Mutating a nanobody against the Bantamvirus tail terminator

The target is the Bantamvirus tail terminator, possibly a single domain of it: MSETTRARSDRRLEFLSSLLVTGVAAANYWAVDIDEVTVDHGEHGIVYLSVTLGPLEPCDFEPKAITLGDIEGALNLVKLGEIEFFNPGYRREPTAARMKLLDETDGWDSDYDAWDADCILQIAMFGEIAYG

The starting nanobody, numbered sequentially rather than by an antibody scheme: QVQLVETGGGLVQAGGSLRLSCAASGNISSIVIMGWFRQAPGKQRELVAAILLESATFYADSVKGRFTISRDNTKGSVYLQMNSLKPEDTAVYYCAAVEANRRTLRYDYWGRGTQVTVSS

Here is the predicted structure of the unmutated complex.
Amino acid sequence: MSETTRARSDRRLEFLSSLLVTGVAAANYWAVDIDEVTVDHGEHGIVYLSVTLGPLEPCDFEPKAITLGDIEGALNLVKLGEIEFFNPGYRREPTAARMKLLDETDGWDSDYDAWDADCILQIAMFGEIAYG
Amino acid sequence: QVQLVETGGGLVQAGGSLRLSCAASGNISSIVIMGWFRQAPGKQRELVAAILLESATFYADSVKGRFTISRDNTKGSVYLQMNSLKPEDTAVYYCAAVEANRRTLRYDYWGRGTQVTVSS
């Protein structure tokens, strides 16, 4: 789905942006942010539309700009059961059911934590959870 | 409770430089974005620069190439290096901060500001 062909509500934009930024903040053990980001600014708030991430040594991957569409794609992969999780029971996992509720309510009727956001960001980057 | 304190403002001639500092204290572990805003008399407050963590930066078009934002996460400090200052940069400059793990990204924490005056 192209971001340029579908308008998002303010509530949707704010949710996706917050998920992206929370993921970037949680990803400090595998990524660094490496370029200016695309943002939209209001008087009292900020929406990050994309962030370019590169590898934190010793990680090794091609830098990539992650957009809100990429975050939506990652959520969809989890909801469809396409993502394999390797540490069941260690932490609360971003299961299909949890991510479906989160995504359908723009975070209103569910919560997420930094681990969830990190997982979603990695799926957006790699199609899988590669680190942690 | 996060408290932000700006320093480094003052009077400078056009073409000069200033470095603003913002010290954050309190429960700062969840602060993920820090930014600098400015407000000239009779104008709306505007974002000048913002930084996510230590490296993803944004600058208003009017300051690109002249101002540099940086952050030291270990000290909870953010800085704005302002070079090639112009009279139109005259304003009160505010430090502001955003917490992670919120449904929305809002600048909920603000300093009381520091005056920058650029004379011609």

Nothing here was measured; every structure and every effect on binding is a prediction.

The first step is Leu52→Lys in the binder's CDR2, and predicted affinity for the target falls sharply. Leu52 packs against the target's Tyr48 and Val51, whereas with lysine no reliable pose emerges. The likely trouble is a charge pushed into a hydrophobic patch with nothing to compensate for the water it sheds. The starting sequence remains the working design.

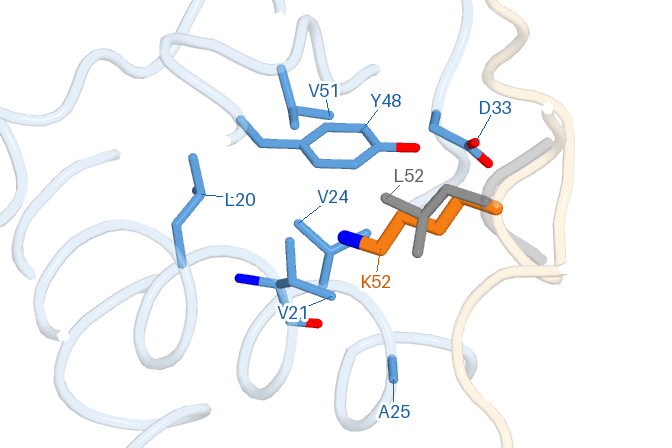
Leu52→Lys, laid onto the earlier pose near target Val21, Tyr48 and Val51, with the old side chain gray, the new one orange and target residues blue. The close-ups each come from a single predicted structure, whose polar contacts are dashed; the discussion ignores those that don't recur across predictions.

Carrying Thr57→Gln, also in CDR2, the binder is predicted to bind worse than the working design. Thr57 only grazes the target's Asp35, Glu36 and Val37, yet the variant cannot be placed with confidence. Such light contacts explain little, though a short, β-branched residue may help hold the local backbone in shape. Threonine stays.

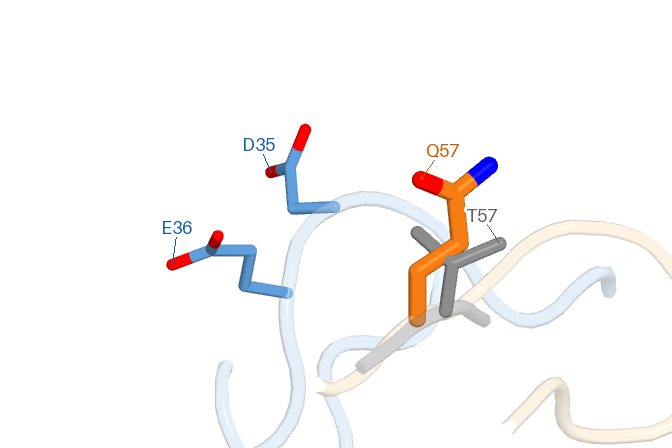
Thr57→Gln beside target Asp35 and Glu36.

Grafting Arg103→Tyr and Arg106→Gly onto the working design's CDR3 greatly loosens its modelled grip. Arg103 lies against the target's Trp108 and Arg106 just brushes its His44; the double mutant has no dependable pose. Removing two positive charges could matter against so acidic a target, and glycine may slacken the loop, but we cannot separate the two mutations. Neither is kept.

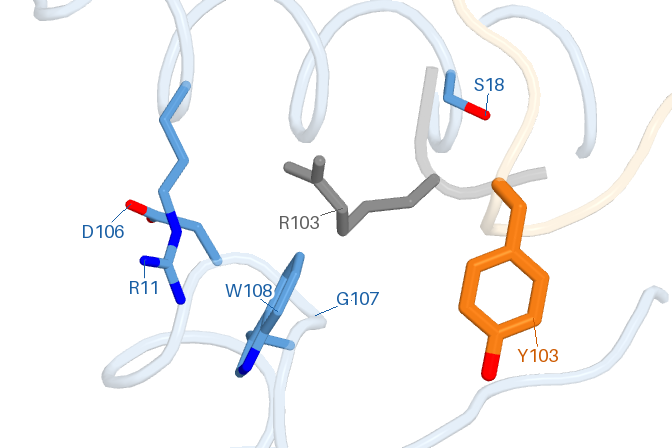
Arg103→Tyr, laid onto the earlier pose near target Asp106, Gly107 and Trp108.

Consider Leu52→His. Relative to the working design, predicted affinity is much lower. The leucine's packing on target Tyr48 and Val51 again gives way to an uncertain pose. Histidine is mostly neutral, so charge is probably not the whole story: a flat, polar ring seems a poor substitute for a branched hydrocarbon here.

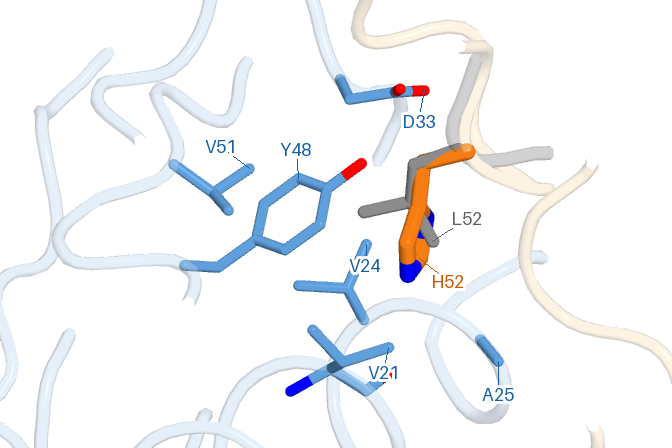
Leu52→His, laid onto the earlier pose among target Val21, Val24, Tyr48 and Val51.

Predicted affinity after Leu52→Arg is greatly reduced. Arginine can stack on aromatic rings, but no convincing pose replaces the one in which leucine meets target Tyr48 and Val51. As with lysine, I suspect the side chain is too long and too polar for the space.

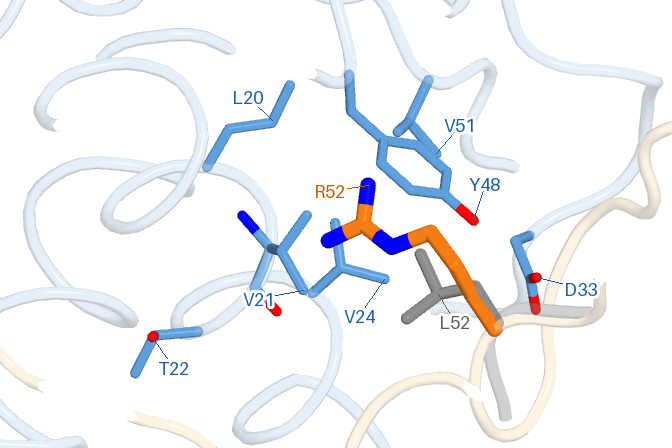
Arg replacing Leu52, laid onto the earlier pose near target Val21, Asp33, Tyr48 and Val51.

With Leu52→Ala, the binder is expected to bind worse than the working design, though the drop is smaller than with the polar replacements. The pose is again unreliable. Alanine buries no polar group, but it is presumably too short to reach target Tyr48 and Val51. The position appears to need bulk as well as hydrophobicity, and leucine stays.

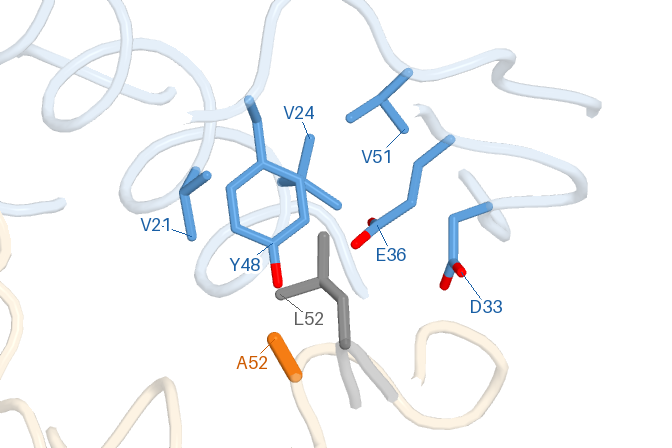
Leu52→Ala with target Val21, Val24, Tyr48 and Val51.

Putting Glu54→Arg into the working design's CDR2 improves its predicted grip. The glutamate makes no steady contact, whereas arginine packs on target Val32 and Asp33 and hydrogen-bonds to Asp33 through its backbone. Elsewhere, binder Ala56 now packs on target Ile34, and binder Arg106 hydrogen-bonds to the backbone of target His44. No salt bridge appears at the new arginine, so the gain plausibly comes from added packing and from removing a negative charge beside an acidic stretch. Arg54 is carried forward.

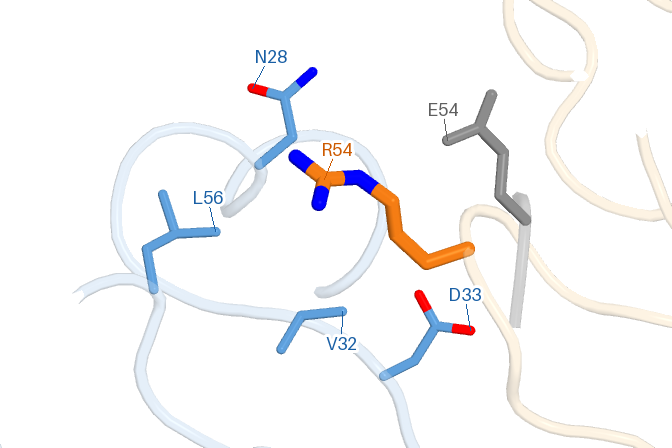
Glu54→Arg next to target Asn28, Val32 and Asp33.

Now take Arg102→Val with Thr104→Tyr, both in CDR3. Together they raise the computed affinity. Arg102 hydrogen-bonds with target Tyr112 and packs on it and Asp113; valine retains the packing on Tyr112. Thr104 touches target Glu14, and tyrosine keeps that contact, reaches Trp108 and makes a backbone hydrogen bond to Ser18. The binder also gains backbone hydrogen bonds from Leu53 and Ala56 to target Asp33, and from Arg103 to target Phe15. A broad ring against the target's tryptophan is an attractive explanation, but neither mutation is tested alone. Both join the working design.

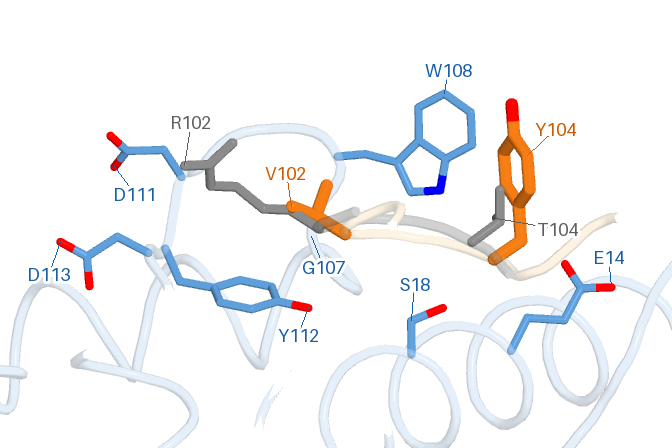
Arg102→Val and Thr104→Tyr among target Glu14, Ser18, Trp108 and Tyr112.

Predicted affinity after Ser55→Asn in CDR2 and Tyr107→Asp in CDR3 is far lower. Asparagine keeps some of serine's hydrogen bonding to target Asp33 but loses the backbone-to-backbone bond, and the binder's Leu53, Arg54 and Ala56 also lose contacts there. Aspartate gives up the tyrosine's packing on target Ile46. Binder Ile33 and Phe37 now meet Ile46, and binder Asn101 bonds to target Thr22, suggesting a shifted pose. A carboxylate is an unlikely partner for isoleucine, but either mutation could contribute, and both are dropped.

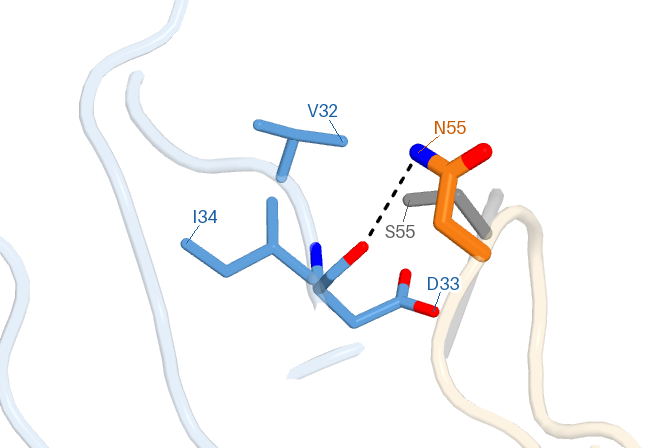
Ser55→Asn beside target Val32, Asp33 and Ile34.

Carrying Ala56→Tyr in CDR2 and Arg106→Glu in CDR3, the binder is predicted to bind far worse than the working design. Ala56 sits close against target Asp33 and Ile34, bonding to Asp33 through its backbone, while Arg106 packs on target His44 and bonds to its backbone. The variant finds no trustworthy pose. Tyrosine may crowd a snug spot and glutamate may be repelled by the acidic surface; this step cannot tell us which matters more. Neither is adopted.

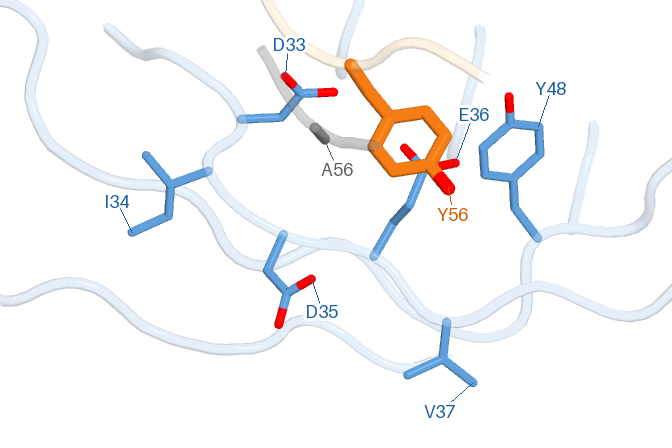
Ala56→Tyr alongside target Asp33, Ile34, Asp35 and Glu36.

Introducing Tyr107→Lys on its own greatly weakens the modelled grip. The ring's packing on target Ile46 disappears, and lysine finds no steady partner. Binder Phe37 takes up contact with Ile46 and binder Asn101 and Arg103 make new hydrogen bonds, but CDR2 loses backbone bonds to target Asp33. So positive charge is not helpful everywhere on this target: position 107 seems to need a nonpolar face, and the working design keeps its tyrosine.

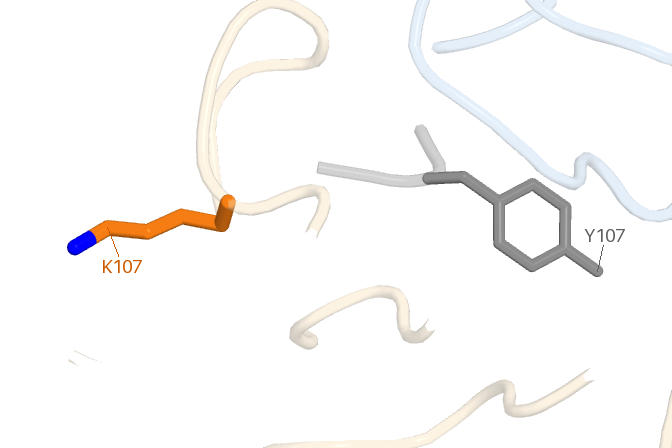
Tyr107→Lys, with the old binder laid onto the new pose and no target residue near enough to draw.

Consider Ser55→Ile. The expected affinity is lower than the working design's. Isoleucine adds packing on target Ile34 and keeps a bond from its backbone to Asp33, but loses serine's hydrogen bonds to the Asp33 backbone. The binder's neighboring Leu53, Arg54 and Ala56 also give up contacts with Asp33. A small hydroxyl side chain probably fits this tight turn better than anything bulkier, which would agree with the asparagine variant. Serine stays.

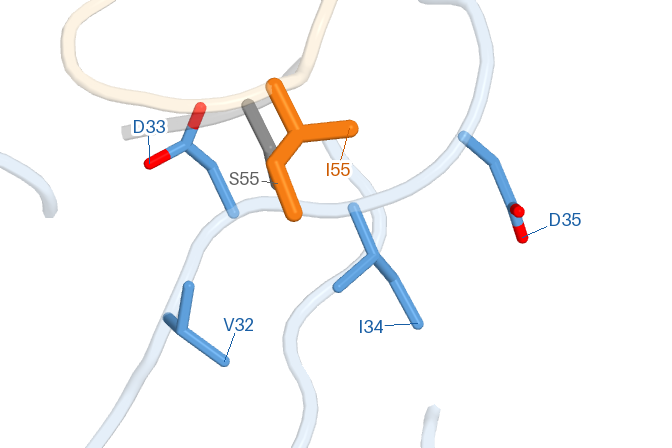
Ser55→Ile near target Asp33, Ile34 and Asp35.

Predicted affinity after Tyr107→Phe improves. Phenylalanine preserves the packing on target Ile46 and adds a backbone-to-backbone hydrogen bond with His44, while binder Phe58 gains contact with target His41. The ring appears to be what counts, and shedding the hydroxyl may let it settle closer. Binder Leu53 and Ala56 lose backbone bonds to target Asp33 here too, so those particular losses cannot by themselves explain the earlier setbacks. Phe107 enters the working design.

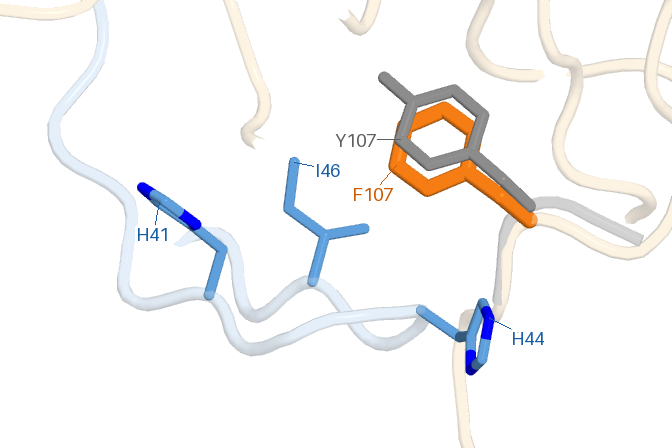
Tyr107→Phe with target His41, His44 and Ile46.

Carrying Leu53→Ile in CDR2, the binder is predicted to bind about as well as the working design. Both side chains pack on Val24 and Ala25 of the target's helix, although binder Ser55 loses its backbone-to-backbone bond with target Asp33. This patch seems to accept either branching pattern. With nothing gained, leucine is retained.

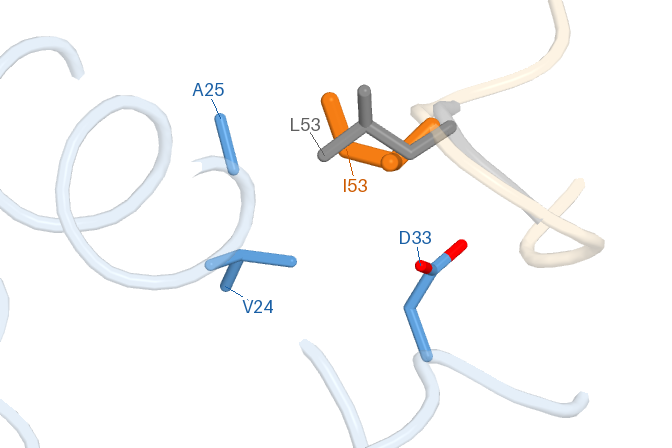
Leu53→Ile against target Val24, Ala25 and Asp33.

Grafting Arg54→Lys and Arg103→Gly onto the working design loosens its predicted grip. Lysine keeps the contacts with target Asp33 but no longer packs on Val32. Glycine keeps the backbone bond to target Phe15 and adds one to Ser18, but loses arginine's packing on Gly107 and Trp108 and its bond to the Gly107 backbone. Binder Tyr104 also loses target Trp108, and binder Asn101 and Val102 lose backbone bonds to target Ser18 and Tyr112. Arg103 may brace this part of CDR3, though the lysine could share the blame. Both arginines stay.

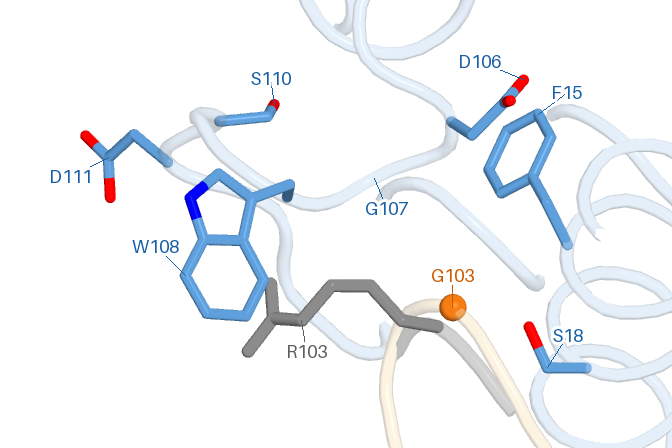
Arg103→Gly near target Phe15, Ser18, Gly107 and Trp108.

The best design overall carries Glu54→Arg, Arg102→Val, Thr104→Tyr and Tyr107→Phe. It is predicted to bind far better than the starting nanobody, with a confidently modelled interface.

Its sequence is: QVQLVETGGGLVQAGGSLRLSCAASGNISSIVIMGWFRQAPGKQRELVAAILLRSATFYADSVKGRFTISRDNTKGSVYLQMNSLKPEDTAVYYCAAVEANVRYLRFDYWGRGTQVTVSS

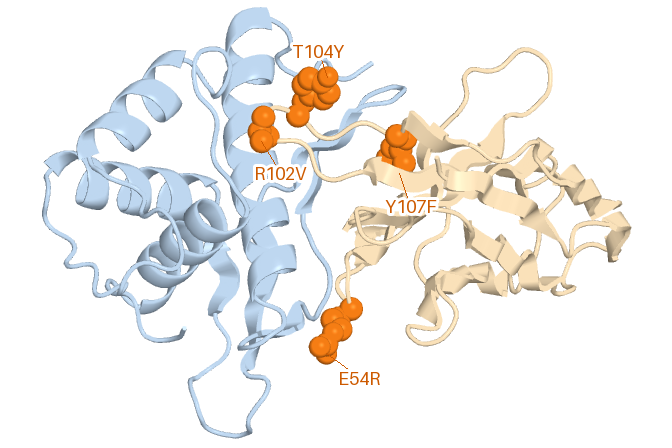
The whole final complex, with the target pale blue, the binder pale orange and the side chains that differ from the start as orange spheres.

What the predictions favor against this target is a hydrophobic center flanked by backbone hydrogen bonds. Binder position 52 wants leucine, packed among target Val21, Asp33, Tyr48 and Val51, while position 53 takes leucine or isoleucine against target Val24 and Ala25. Along the target's stretch from Val32 to Val37, the favored binder residues are arginine at 54 and compact side chains at 55 to 57, with Ser55 and Ala56 bonded to target Asp33 and Thr57 pairing its backbone with target Asp35 and Val37.

In CDR3, the models prefer phenylalanine at 107 against target Ile46, and Val102 and Tyr104 as a pair against target Tyr112, Glu14 and Trp108. The binder's Arg103, on target Trp108, and Arg106, which ends up in a salt bridge with target Glu14, look worth keeping, though each was changed only alongside another mutation. The predictions argue against polar or undersized residues at binder position 52, charge at 107, extra bulk at 55 to 57, and glutamate at 54 beside the target's acidic residues.